An exposed aspartate, set on a helix between two leucines and a run of other acidic residues, marks this site on a bacterial carrier domain-containing protein. The binder is a nanobody, and both chains are numbered sequentially as shown, without an antibody numbering scheme. All structures and binding outcomes here come from computation, and none from measurement.

Target sequence: MHDKLVLLFADELDVDPATLNDASSPDTVDSWDSLAAMRLVAAIETVFSVSLSARDVMRMRTIGIAREVLQAKGADI

Starting nanobody: QLQLVESGGGLVQAGGSMRLSCAASRNDGIFRMGWHRQAPGKQRELVAKIFLGSIAYADSVKGRFTISRDNTKNTVYLQMNSLKVEDTAVYYCAARLEDGVGRYWGQGTQVTVSS

Modelled complex:
């Protein structure tokens, strides 16, 4: 069973959830390019009802860091 | 295993409306359901999706098509209004399972829009 954030990345990056973890990054996932990064930001804002600043986006270099950012914003994660 | 069965396609005049249905063989573990379409000689493209309650549409159908899911979450619908000849395609229901690999597809249903 995979958490909501991992499923979101799997959907947007078009990869199986089992291939992802908190260490996953643009360096480990080929489909995580600049266009995908923009889609991920939009998807995260929609699904978790949060606003991501430019600073937030710059910090989100892995799924694990994205989890930390969302937790700090009080998202239901 | 997940089976998807589409229904509701057919012939409709431009400007008309049509509703497609997709019934899933199970209702647990599905984290994404949606509709894709493939016109003759073209690649299959996303039309609309529901991801854990969040909805997204292709730009070409925004404002004209509406995806919805019934209260039991076992059937997804595509309401297509203001149909254009360009909407002519085979429409496929698609889903992803949390514990599955890739996408699961239905057999498709033909939608033909005549001028």
């Amino acid at each position: 069973m995979h958490d909501k954030l991992v499923l979101l990345f799997a959907d947007e990056l078009d990869v199986d959830p089992a291939t992802l973890n908190d260490a996953s990054s643009p360096d480990t996932v080929d489909s995580w390019d600049s266009l995908a990064a923009m889609r991920l930001v939009a998807a995260i804002e929609t699904v978790f009802s949060v606003s991501l600043s430019a600073r937030d986006v710059m910090r989100m270099r892995t799924i694990g860091i994205a989890r930390e950012v969302l937790q700090a914003k009080g998202a239901d994660i | 295993q997940l089976q998807l069965v589409e229904s509701g396609g057919g012939l409709v005049q431009a400007g008309g409306s049509m509703r497609l249905s997709c019934a899933a063989s199970r209702n647990d573990g599905i984290f994404r359901m949606g509709w894709h379409r493939q016109a003759p000689g073209k690649q299959r493209e996303l039309v609309a999706k529901i991801f854990l309650g969040s909805i997204a549409y292709a730009d070409s159908v925004k404002g004209r098509f509406t995806i919805s899911r019934d209260n039991t979450k076992n059937t997804v619908y595509l309401q297509m209004n203001s149909l254009k000849v360009e909407d002519t395609a085979v429409y496929y229901c698609a889903a992803r399972l949390e514990d599955g690999v890739g996408r699961y597809w239905g057999q498709g249903t033909q939608v033909t829009v005549s001028s």

The aspartate is target D11. At the start, binder R32 and K49 form salt bridges with it, while binder F31 and F51 lie against it. The nanobody's CDR2 loop meets target L7, L8 and V47, and CDR3 reaches the target loop bearing D14 and D16. Each trial changes the incumbent, the best nanobody so far, and is judged against it.

## Trial 1: F51R

With F51R, predicted binding is far weaker. The CDR2 phenylalanine rests against target L7, L8, D11 and V47, whereas the arginine variant has no reliable modelled placement. Despite the acids nearby, a long, charged side chain probably suits this largely nonpolar spot poorly.

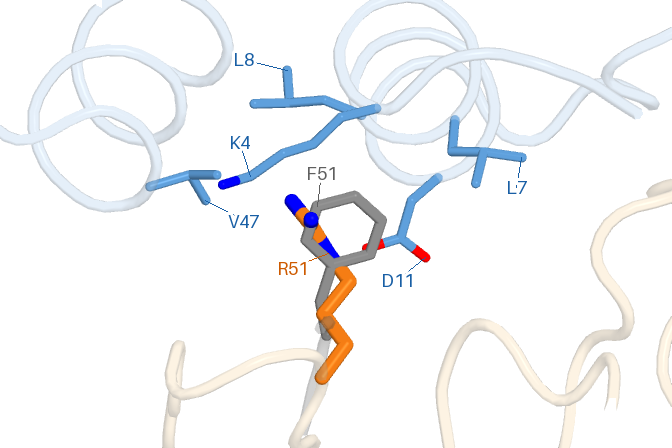
F51R laid onto the earlier pose, with the old side chain gray, the new one orange, and target K4, L7, L8, D11 and V47 blue. In every panel, a dashed line is a polar contact in that particular model; the text counts only contacts that most of the models share.

## Trial 2: V101N

V101N in CDR3 is predicted to be tolerated, and the incumbent stays. Valine leans on target D16, which asparagine only grazes. Binder R96 and G102 also lose their polar links to D16, while binder S54 gains contact with target V47. Either these shifts offset one another or D16 contributes little.

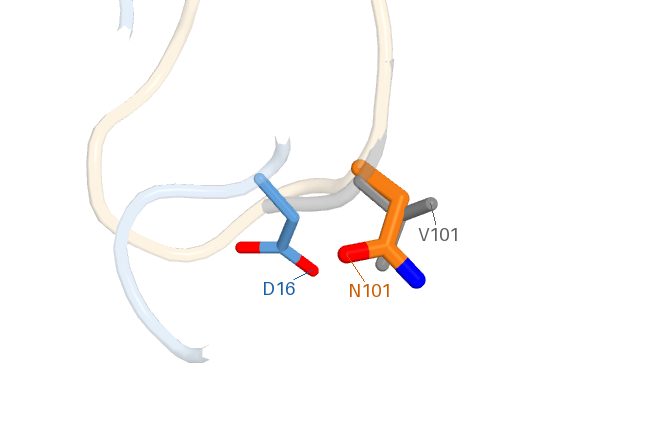
V101N beside target D16.

## Trial 3: F51Y

The predicted effect of F51Y is positive, making this the incumbent. Tyrosine keeps contact with target D11 and V47 and adds a hydrogen bond to target E12. It gives up target L7 and L8, but binder L52 takes them over. The benefit may come from adding a polar bond while the leucines stay covered.

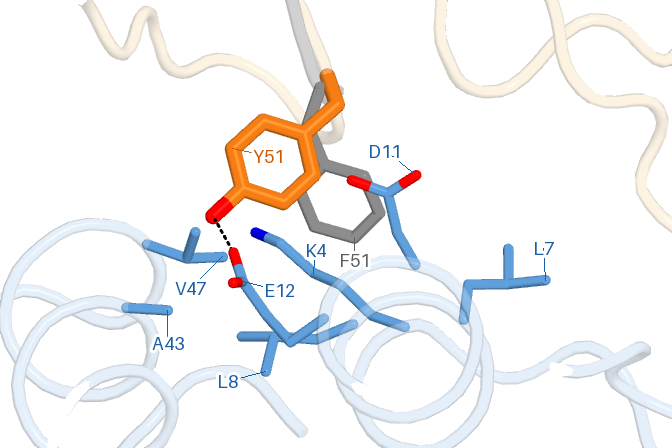
F51Y among target L7, L8, D11, E12 and V47.

## Trial 4: K49H

The K49H variant is expected to be a much weaker binder. Lysine in CDR2 pairs with both target D11 and E12; with histidine, the complex cannot be modelled with confidence. Shorter and mostly uncharged at neutral pH, histidine is presumably unable to serve the adjacent carboxylates.

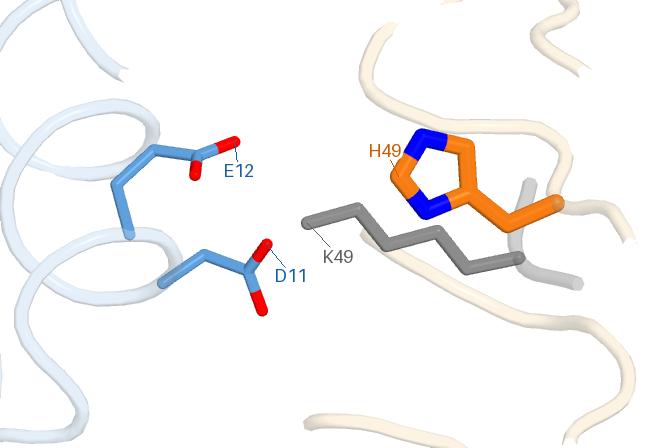
K49H with target D11 and E12.

## Trial 5: L52G

L52G is predicted to be severely damaging. This CDR2 leucine covers target K4, L7 and L8, and without it no dependable binding arrangement emerges. Glycine removes the nonpolar side chain and loosens the backbone, either of which could explain the loss.

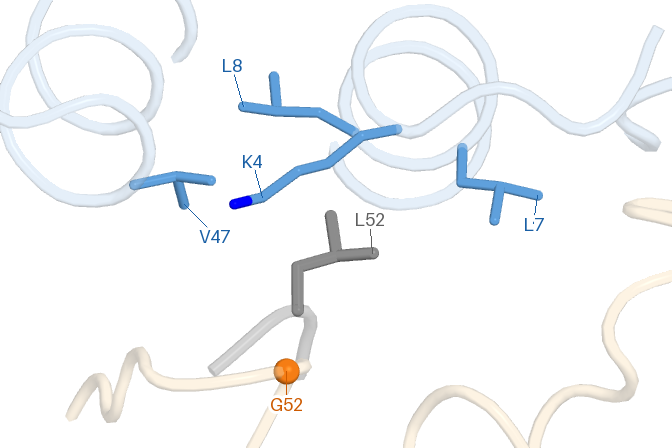
L52G laid onto the earlier pose, near target K4, L7, L8 and V47.

## Trial 6: E98Y

E98Y leaves predicted binding about the same and is not kept. Glutamate and tyrosine both touch target L7 from CDR3, which suggests that this contact depends on neither a charge nor a ring.

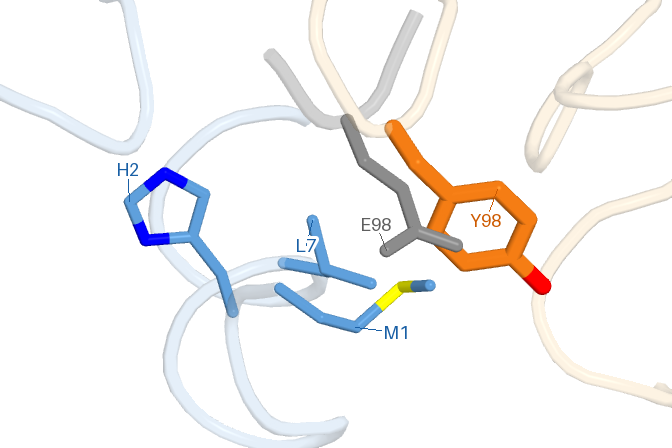
E98Y near target M1, H2 and L7.

## Trial 7: V101Y and G102K

Together, V101Y and G102K make predicted binding weaker. Tyrosine extends the contact at target D16 to V15, but lysine finds no lasting partner, and the backbone hydrogen bond from binder G102 to D16 disappears. A positive charge near an acidic loop does not guarantee a salt bridge, though neither change can be blamed alone.

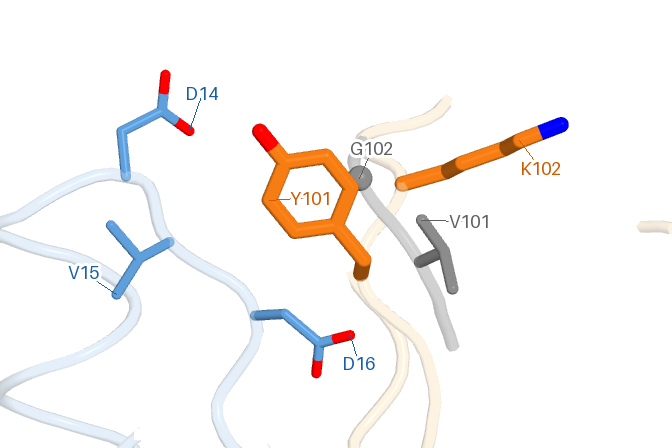
V101Y and G102K beside target D14, V15 and D16.

## Trial 8: V101A

The predicted effect of V101A is neutral, so valine remains. Alanine still reaches target D16, although binder G102 loses its hydrogen bond there and binder Y51 loses contact with target D11. Neither that bond nor the bulk of valine appears essential.

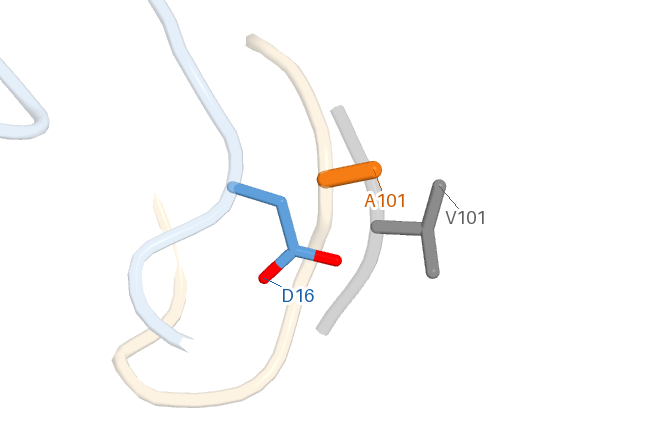
V101A beside target D16.

## Trial 9: Y51L

Y51L is predicted to be advantageous and is carried forward. Leucine retains contact with target D11, giving up target V47 and the hydrogen bond to E12. Binder L52 now reaches V47, and binder S54 meets target T46. A smaller nonpolar residue may let CDR2 settle against that helix, outweighing the lost bond and lost contacts from binder F31 and R96.

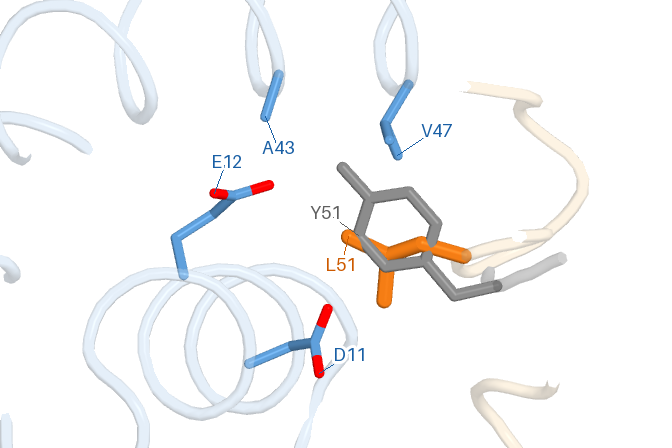
Y51L among target D11, E12, A43 and V47.

## Trial 10: G100D

G100D has a negative predicted effect. The CDR3 glycine only brushes target D16 and P17, and aspartate makes no stable contact. Binder R103 gains a salt bridge to target D11, while binder G102 loses its bond to D16. Repulsion from the acidic surface or reduced loop flexibility could be responsible.

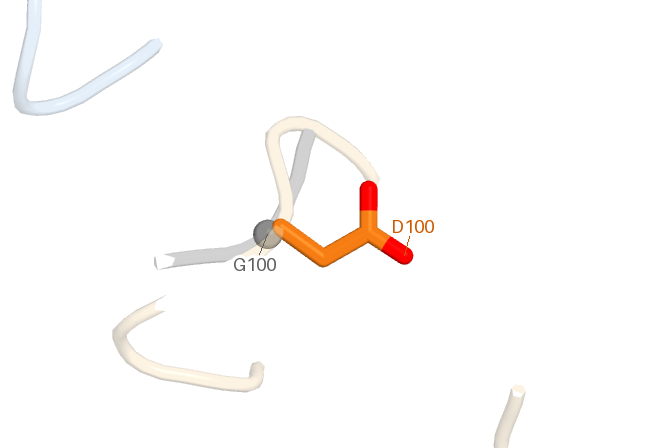
G100D, with no target residue close enough to be drawn.

## Trial 11: L51H

Predicted binding is much weaker with L51H. Leucine sits against target D11, but the histidine variant finds no convincing orientation. Since phenylalanine and tyrosine are both accommodated here, size is an unlikely cause; as with arginine, the trouble may be insufficient hydrophobic character.

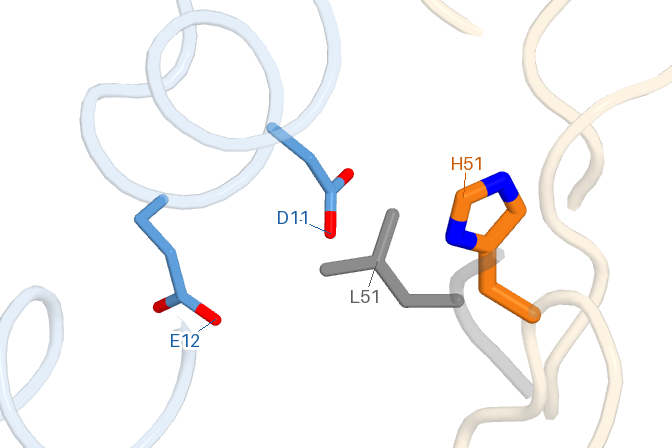
L51H laid onto the earlier pose, beside target D11 and E12.

## Trial 12: L52V and S54F

The variant with L52V and S54F is far inferior by the score. Leucine spans target K4, L7, L8 and V47, whereas valine merely skims K4 and V47. Phenylalanine adds target A43 to the serine's contacts with T46 and V47. Lost reach at binder position 52 would agree with the glycine result, but the bulky ring may also contribute.

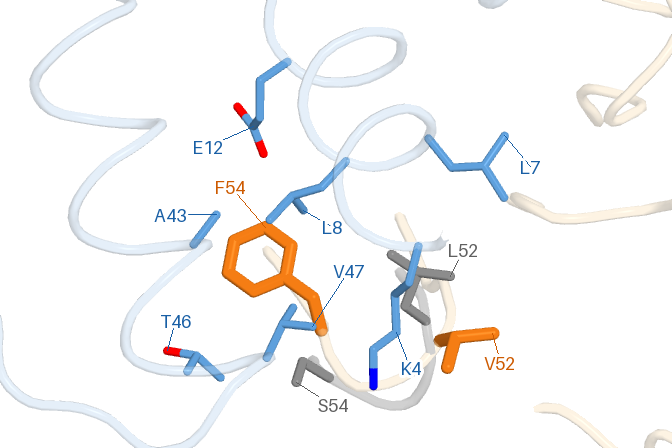
L52V and S54F with target K4, L7, L8, A43, T46 and V47.

## Trial 13: L52P and G102E

Combining L52P with G102E is predicted to be highly damaging. The incumbent uses these positions for nonpolar packing and a backbone bond to target D16; the variant yields no trustworthy complex. Proline may distort CDR2 and glutamate may repel the acidic loop, but their effects cannot be separated.

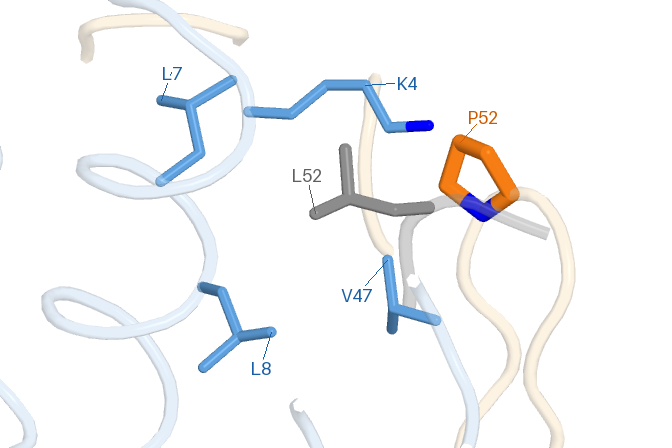
L52P laid onto the earlier pose, near target K4, L7, L8 and V47.

## Trial 14: R96H

R96H makes predicted binding far weaker. This CDR3 arginine forms a salt bridge with target D11 and hydrogen bonds to the backbone of target A10 and V15. Histidine offers just a hydrogen bond to D11, and binder S54 and G102 lose contacts too. It probably lacks both the reach and the charge for this position.

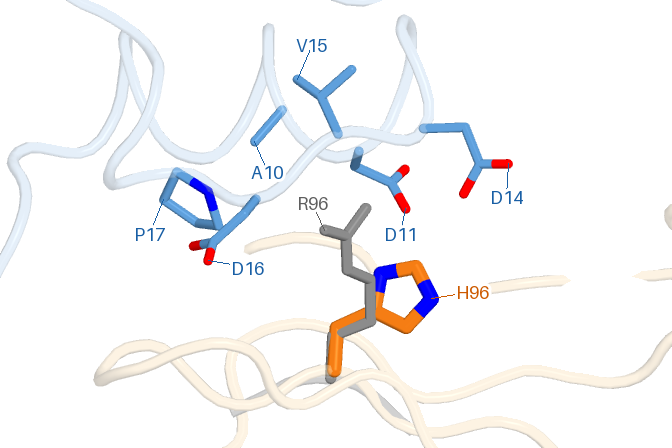
R96H among target A10, D11, D14 and V15.

## Trial 15: A56L

The A56L variant is expected to be a much stronger binder and becomes the incumbent. Alanine has no persistent contact, while leucine reaches target A43, plausibly extending the nonpolar surface that CDR2 buries. Binder R96 also trades its bond to the target A10 backbone for a salt bridge with target D14.

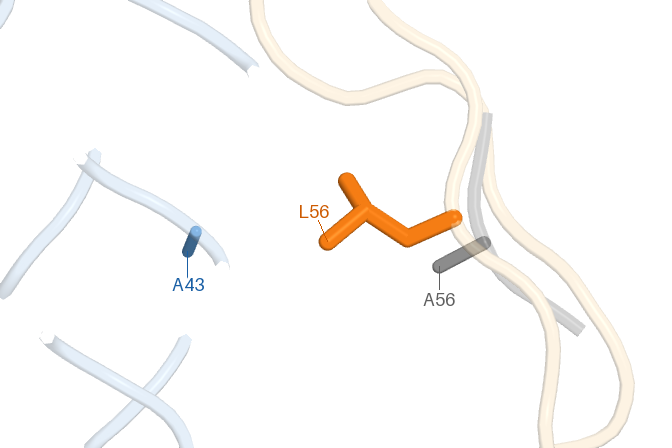
A56L beside target A43.

## Trial 16: R96K

With R96K, the predicted effect is negative. Lysine forms salt bridges with target D11 and D14, but bonds to the backbone of D11 in place of target V15. Binder V101 and G102 also let go of target D16. Charge alone seems unable to replace arginine's broad, hydrogen-bonding guanidinium group.

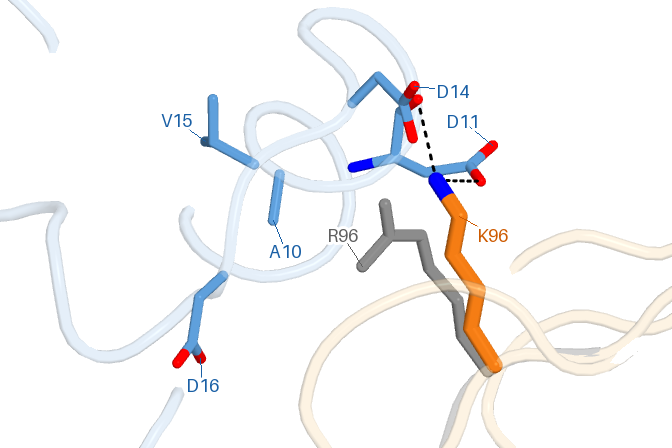
R96K among target D11, D14, V15 and D16.

## Trial 17: R32S and V101A

R32S with V101A gives stronger predicted binding, and both are kept. In CDR1, serine replaces a salt bridge to target D11 with a hydrogen bond; in CDR3, alanine maintains contact with target D16. Binder F31 now touches D11, and binder R103 engages its charge and backbone. Because V101A was neutral in an earlier incumbent, R32S is the likelier contributor, perhaps by relieving crowding, though it is not tested alone.

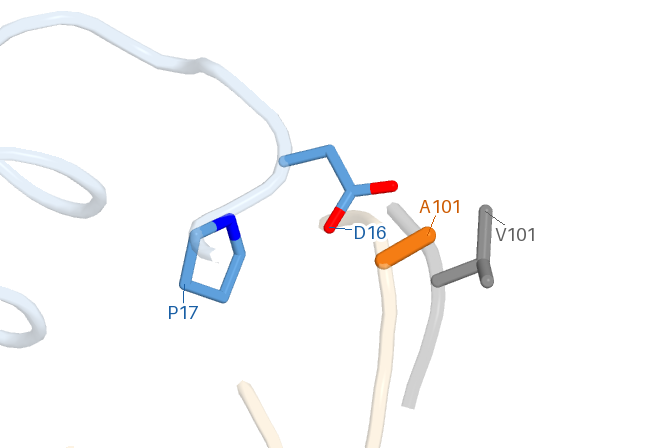
V101A near target D16 and P17.

## Trial 18: R96Y

R96Y is inferior by the score. Tyrosine lies along target D11, D14 and V15 and preserves the hydrogen bond to the V15 backbone, but forfeits arginine's salt bridges to both aspartates. The added packing apparently does not repay the lost charge pairing.

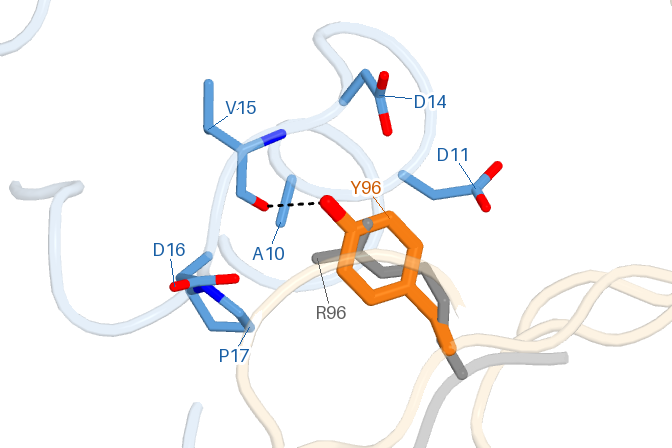
R96Y among target D11, D14, V15 and D16.

## Trial 19: R96I

The predicted effect of R96I is strongly negative. Isoleucine touches target A10, D11 and P17 but makes none of arginine's polar bonds. Binder F31, L51 and L52 each lose contacts, and a new salt bridge from binder R44 to target D14 seems not to compensate. A purely nonpolar side chain appears ill suited here.

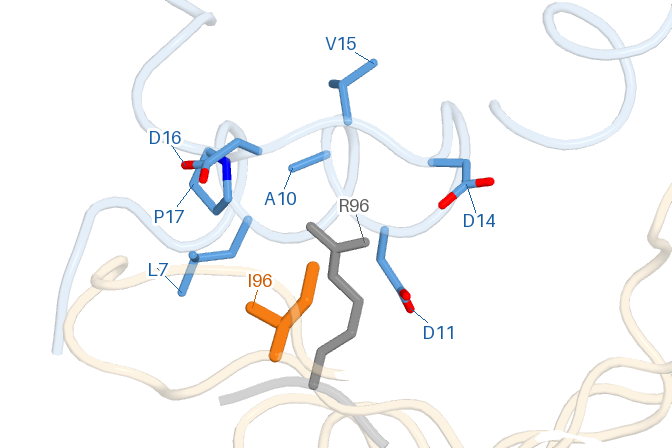
R96I among target A10, D11, D14, V15 and P17.

## What the predictions favor

The best design overall comes from trial 17 and differs from the start by R32S, F51L, A56L and V101A. Its predicted binding is far stronger than the starting nanobody's, and its interface is modelled with confidence.

Final nanobody: QLQLVESGGGLVQAGGSMRLSCAASRNDGIFSMGWHRQAPGKQRELVAKILLGSILYADSVKGRFTISRDNTKNTVYLQMNSLKVEDTAVYYCAARLEDGAGRYWGQGTQVTVSS

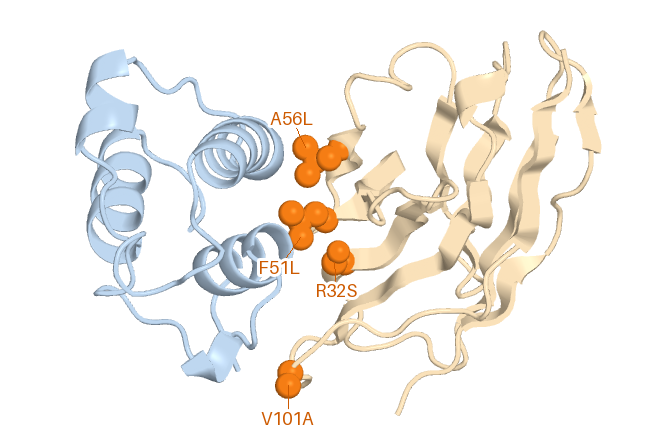
The final complex, with the target pale blue, the binder pale orange and the side chains that differ from the start as orange spheres.

On the target's nonpolar patch, the predictions favor leucines at binder positions 51, 52 and 56. L51 fits against target D11 and V47, L52 spans target K4, L7, L8 and V47, and L56 extends the cover to target A43 and T46. Arginine or histidine at 51 is strongly disfavored, as is every tested variant that gives up L52.

At target D11, E12 and D14, the predictions favor long, positively charged side chains: binder K49 and R96, joined by R103, which is never varied. Arginine at 96 combines salt bridges with a bond to the target V15 backbone, and no tested replacement does both. Placement seems to count for more than total charge, since a small hydrogen-bonding serine serves at binder position 32.

Binder positions 98 and 101 appear permissive. The glycines at 100 and 102 are best left alone on this evidence, because every variant placing a charge there, alone or with another change, has weaker predicted binding.